# Side-chain substitutions in a minibinder for a DUF2513 protein

The target is a DUF2513 domain-containing protein from Pseudomonadaceae.

Target sequence: MKRDWELIRELLLQIEALETGHHFYPQQVGEHSAESVSYHIHLMCQANLIECSQHHPWNGAPVSIANGLTLTGHDLLDGIREDALWEAKKAFLQARAGGITYEGLKNAPTADSMLFASRGSEEGHNGHVYN

Starting binder sequence: NFKFPNGKTAAENQREYEARQEAIEFFNALVAAATKLLRKYERASRKGRADKRKVRRLLRLTRLALRLAKGFDQRIARKFKRIERRLERLLQ

In silico complex, binder last:
Amino acid sequence: MKRDWELIRELLLQIEALETGHHFYPQQVGEHSAESVSYHIHLMCQANLIECSQHHPWNGAPVSIANGLTLTGHDLLDGIREDALWEAKKAFLQARAGGITYEGLKNAPTADSMLFASRGSEEGHNGHVYN
Amino acid sequence: NFKFPNGKTAAENQREYEARQEAIEFFNALVAAATKLLRKYERASRKGRADKRKVRRLLRLTRLALRLAKGFDQRIARKFKRIERRLERLLQ
């Protein structure tokens, strides 16, 4: 299965909304099958974006269950929660890197990184830039 | 090592140019995304269905982007200013 970043963003939102002591068992989300959701929860566990436990069904493979976001998961979600920023990051990464990756999302421009780049051009006489 | 009048080598100037172009590209993507949402909220407002919480959220982001753009690129700053004014009208 391929990573679906729209699904990962949606799962981060739903797992953030869990009340204390509740968990998210893999299930269909929108058009995404329970199998696809289970795969993405497993990836998110491996990436340390969510806290997980394992459920061992009597007649099946272990299933990762989401218990909440980690600090890393909260930080990632905060960078992609706002719709305009999310659309901008997707378009930017598609153009620059040919796709979305976790490292790409971490390293995409933020307010602070754009301010730093602005300082680097403070002389205003780099011959390749219009004001 | 040759240095230009700004006291920098060719390699340093190229890295700064590329960083500036990357920032311009991202600001333009953000202008486009914000404009798309603004048009959606304007349509909803004409139908009497504006969600003012969403409008205020986009307005806060737009104001932050405007502050950053003013220190960076005045053409981009003017685009955010126009978006800001249109968002403010939806909250009247």

All structures here are computed, so read every effect on binding as a prediction rather than a measurement.

## The first helix against target A88 and F92

The first mutant, E25->W, is predicted to be affinity-neutral. On the binder's first helix, E25 lies against target F92 and forms a salt bridge with R96. Tryptophan touches both and reaches target A95, but carries no charge. The added nonpolar contact may offset the lost ion pair. The starting design remains the parent sequence.

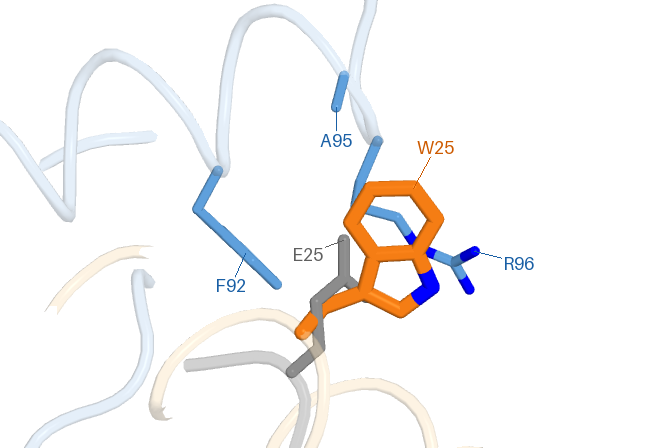
E25->W beside target F92, A95 and R96, with the old side chain gray, the new one orange and target residues blue. Here and below, any dashes link polar atoms that lie close in one sampled model; some don't hold up in repeat predictions, and the text doesn't count them.

For the F26->I and A29->S variant, predicted binding deteriorates. Binder F26 normally nestles among target L85, A88, K89, F92, P109 and M114, while binder A29 meets A88. The mutant cannot be placed reliably and is dropped. Isoleucine may underfill the site, or serine may be too polar for its surroundings.

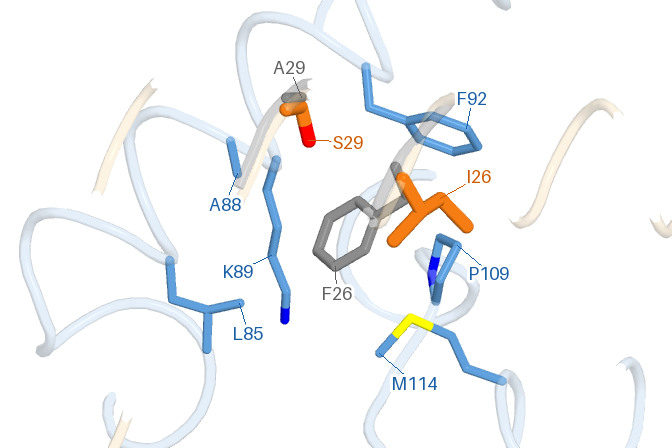
F26->I and A29->S overlaid on the parent pose, near target L85, A88, F92 and M114.

If E16->D and E25->D were made, modeled binding would be about the same. The shorter D25 still meets target F92 and pairs with R96, while D16 gives up a marginal contact with target G120. Binder F72 also picks up target A117. Neither substitution is kept.

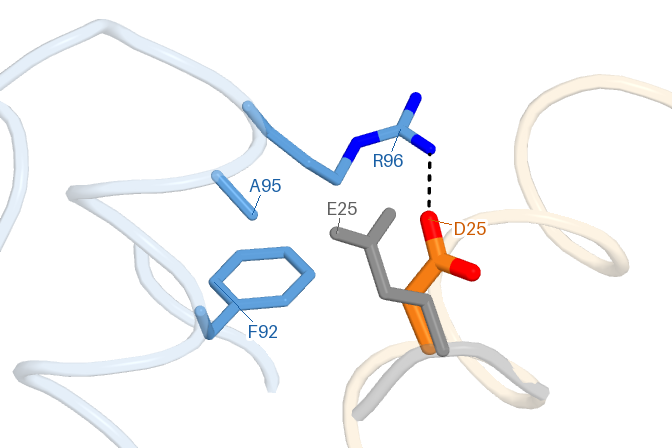
E25->D beside target F92, A95 and R96.

The A33->F mutant is classed as affinity-reducing in the prediction, so A33 stays. This alanine sits against target A84 and E87. No dependable model of the mutant complex emerges, but a phenyl ring plausibly needs more room than the facing helices allow.

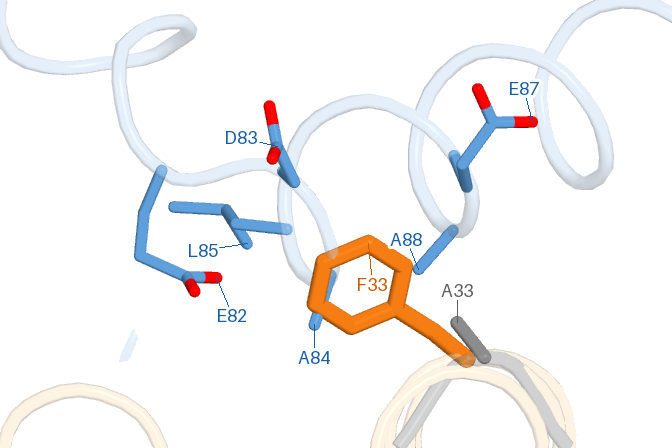
A33->F overlaid on the parent pose, near target A84, E87 and A88.

For the E22->T and A29->L variant, predicted binding improves greatly. Threonine keeps the contact with target F92 but loses that with R96. Leucine extends beyond target A88 to A91 and F92, suggesting that it covers nonpolar surface that alanine leaves bare. Neither substitution is tested alone, so the credit belongs to the pair, and both enter the parent sequence.

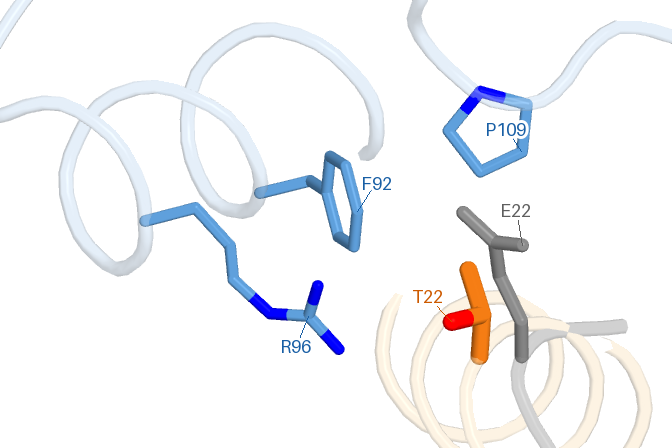
E22->T beside target F92, R96 and P109.

## The nonpolar center and the target helix from M114 to S121

If F27->W were made, predicted binding would be severely compromised. Binder F27 rests on target M114, and the larger indole may not fit there. The mutant's placement is too uncertain to confirm this, and it is set aside.

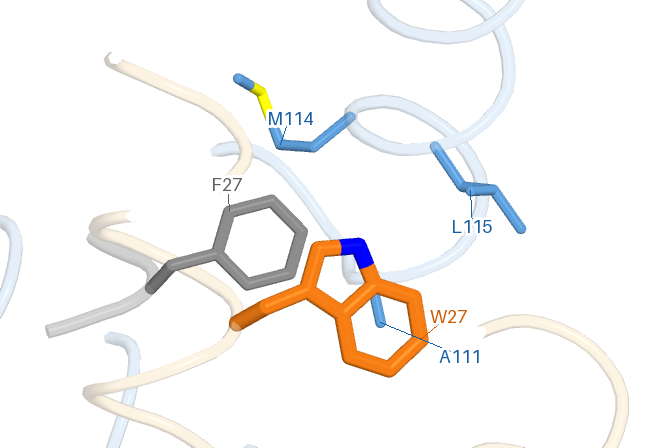
F27->W beside target A111, M114 and L115.

The mutant combining L29->Y and F72->L is predicted to be affinity-enhancing and becomes the parent sequence. Tyrosine meets the same target A88, A91 and F92 with a broader, flatter side chain. On the binder's second helix, L72 loses phenylalanine's contacts with target A117 and S118. The binder also shifts, bringing its T22 against target R96 and taking its L61 off target A84. Either substitution could be responsible for the gain.

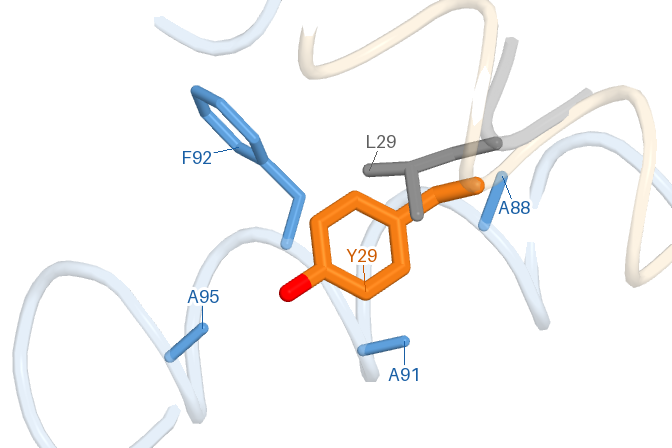
L29->Y beside target A88, A91, F92 and A95.

For the F27->L variant, modeled binding improves, and L27 is carried forward. Leucine still touches target M114, and binder A23 now does too. A smaller aliphatic side chain may let the helix settle more closely around the methionine, which would also fit the poor result with tryptophan.

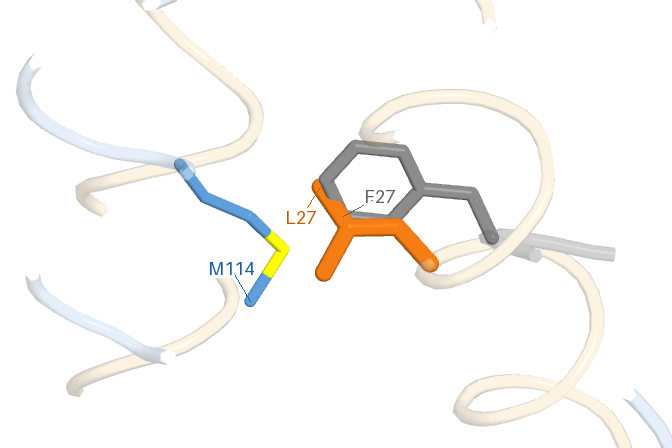
F27->L beside target M114.

If E12->D and L72->V were made, binding would be expected to weaken, so neither is kept. Binder position 12 has no lasting contact with either acid in place. L72 touches target S118 in the current parent's model, and so does valine. Binder A33 loses target E87, but the contacts offer no clear explanation.

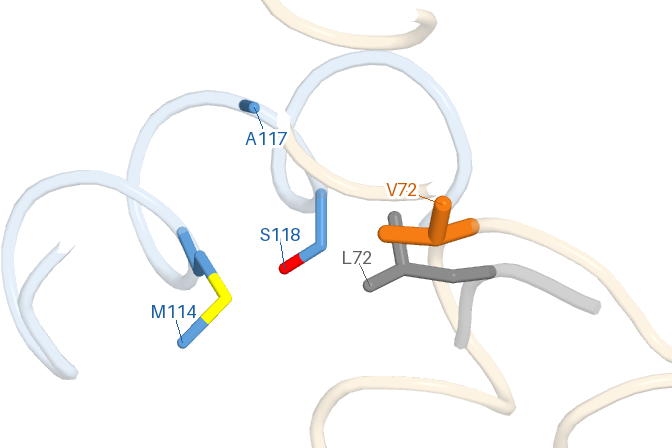
L72->V beside target M114, A117 and S118.

The prediction classes F26->W as strongly affinity-reducing, and F26 stays. Tryptophan keeps most of phenylalanine's neighbors but loses target L85, which binder L61 now touches. Binder T22 also parts from target F92, and binder A23 from target M114. The bigger ring may prop the helix away from the target, costing nearby residues their packing.

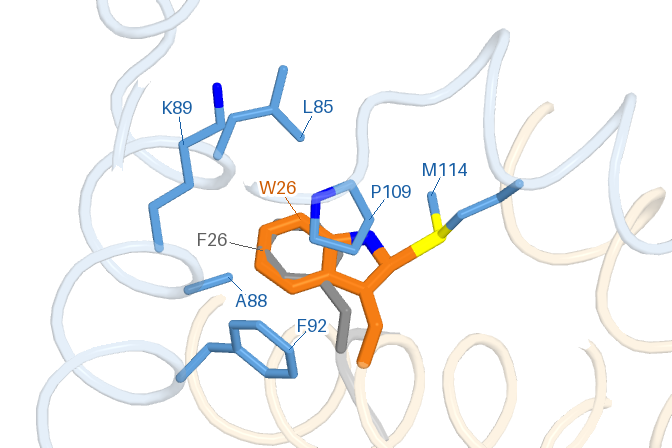
F26->W among target L85, A88, K89, F92, P109 and M114.

For the G71->N variant, predicted binding is essentially unchanged. Glycine, on the second helix, only grazes target S118. Asparagine sits against it and adds a backbone hydrogen bond with target S121. New polar contacts often replace similar ones with water, which may be why these bring no clear benefit. G71 is retained.

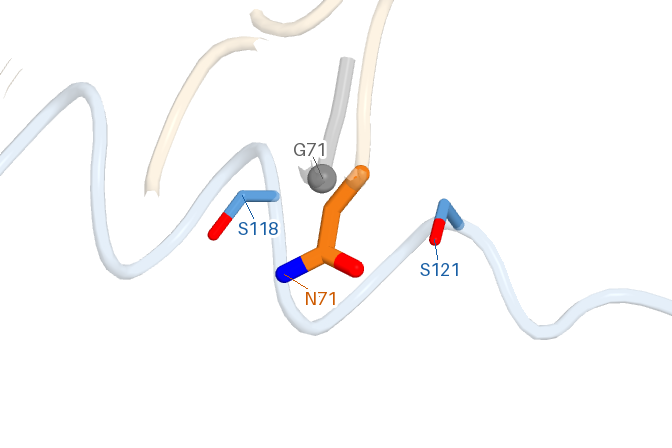
G71->N beside target S118 and S121.

If L27->Y and Y29->L were made, computed binding would suffer badly. Y27 still meets target M114, and L29 still meets target A88, A91 and F92, so the contacts alone do not explain the drop. The pair does return a ring to position 27, where leucine outperforms phenylalanine, and remove one from position 29. Either or both may matter, and the parent sequence stands.

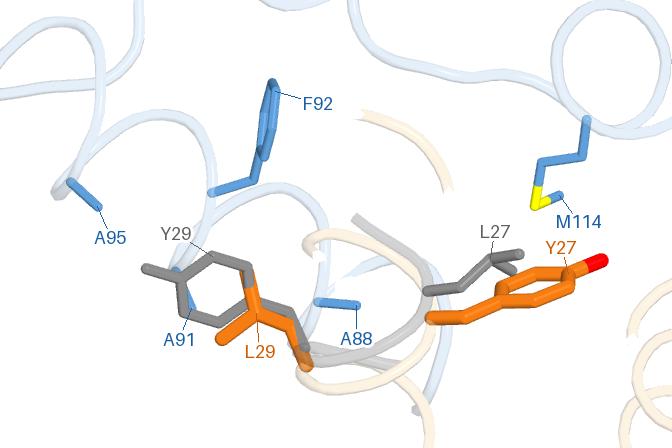
L27->Y and Y29->L near target A88, A91, F92 and M114.

The A23->S and F26->S mutant is predicted to be sharply affinity-reducing and is discarded. S23 keeps its contact with target M114, but S26 merely brushes target F92, P109 and A111. As the binder shifts, its T22 loses a hydrogen bond to R96, L27 leaves M114 and L72 leaves S118. New contacts from binder T22 to target P109 and binder L61 to target L85 evidently do not compensate. Emptying the phenylalanine site is the likely cause, although it is not isolated here.

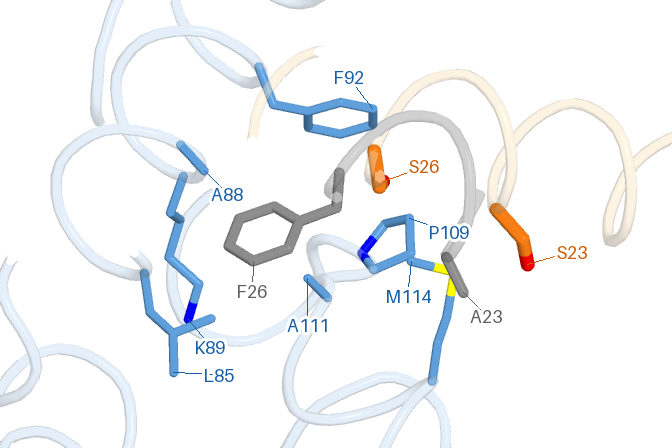
A23->S and F26->S near target F92, P109, A111 and M114.

For the L27->H and Y29->F variant, predicted binding deteriorates severely, and neither substitution is adopted. With no trustworthy pose, it is unclear whether position 27 still meets target M114, or position 29 target A88, A91 and F92. A polar ring beside the methionine is a reasonable suspect, though losing the tyrosine hydroxyl may also contribute.

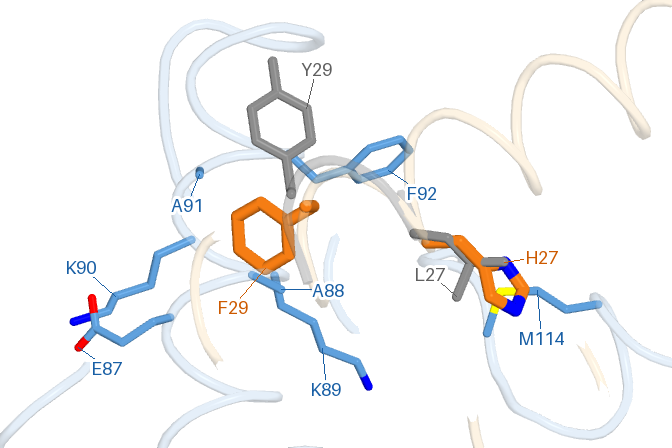
L27->H and Y29->F overlaid on the parent pose, near target A88, A91, F92 and M114.

## The edges near target D83 and G120

If L37->F were made, modeled binding would hardly move. Leucine touches target D83 and A84, and phenylalanine adds E87. Binder K36 gains a salt bridge with target E87 and binder L61 reaches target L85, but binder L30 loses target A84. These changes may roughly cancel, and L37 stays.

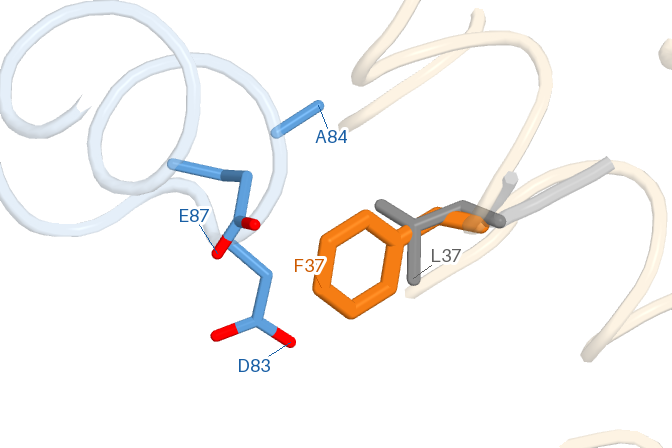
L37->F beside target D83, A84 and E87.

On its own, E16->D is classed as affinity-neutral in the prediction and is not kept. Shortening the acid again removes its faint contact with target G120, which suggests that this contact contributes little.

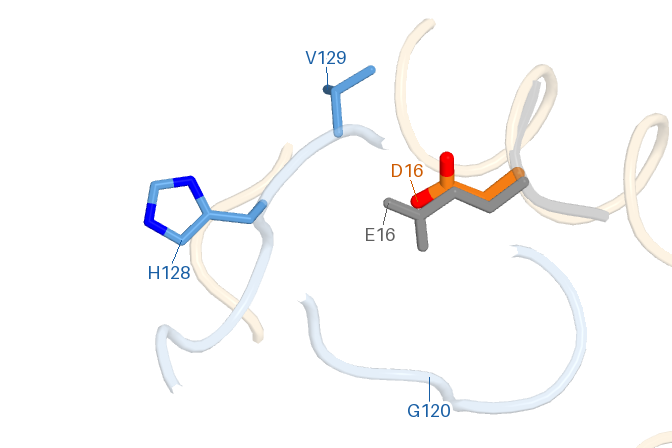
E16->D near target G120, H128 and V129.

For the K8->V and E16->S variant, expected binding stays about level. Valine removes the hydrogen bond from K8, in a binder loop, to the backbone of target G120. Serine forms one to that same residue's backbone, where E16 makes only a glancing contact. One bond may stand in for the other, and the parent sequence is unchanged.

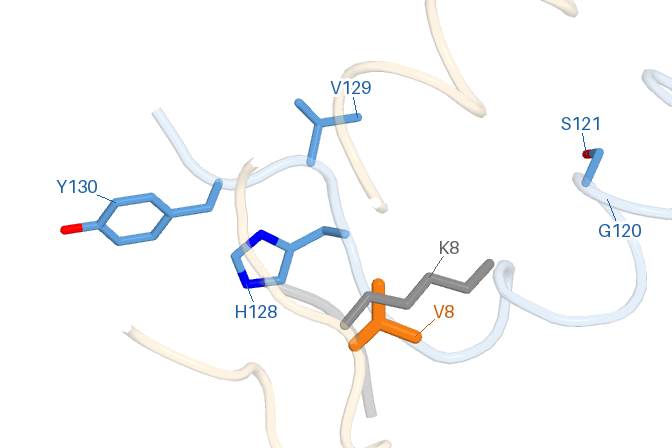
K8->V near target G120, S121, H128, V129 and Y130.

## The whole interface

The best design carries E22->T, F27->L, A29->Y and F72->L. It is predicted to bind far better than the starting binder, and its interface is modeled with confidence.

Final binder sequence: NFKFPNGKTAAENQREYEARQTAIEFLNYLVAAATKLLRKYERASRKGRADKRKVRRLLRLTRLALRLAKGLDQRIARKFKRIERRLERLLQ

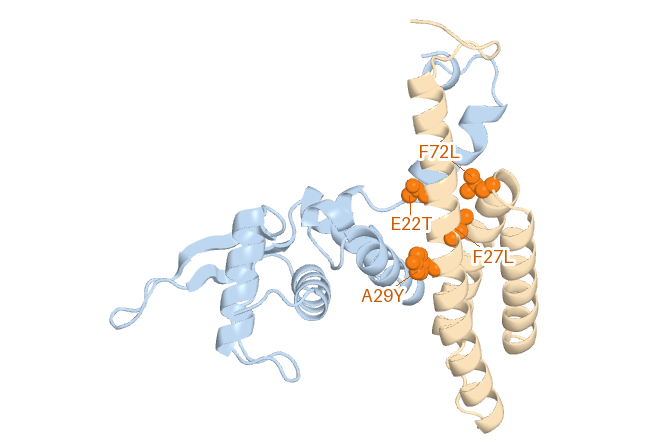
The final complex, with the target pale blue, the binder pale orange and side chains that differ from the start as orange spheres.

The predictions favor a closely fitted nonpolar face on the binder's first helix. At its center, F26 spans target L85, F92, P109 and M114. Tryptophan does much worse there, and the double mutants containing isoleucine or serine also lose ground. Position 27 favors leucine against target M114. Position 29 appears to suit a large side chain over target A88, A91 and F92, with tyrosine in the best design, although that evidence comes entirely from paired substitutions.

Around this center, the favored binder keeps small alanines at 23 and 33, places T22 and E25 against target F92 and R96, and rests L72 on target S118. Binder positions 8, 16, 25, 37 and 71 accept the substitutions tried with little predicted effect, even when contacts are added. The models argue for avoiding a change of size at 26, aromatic rings at 27 and bulk at 33.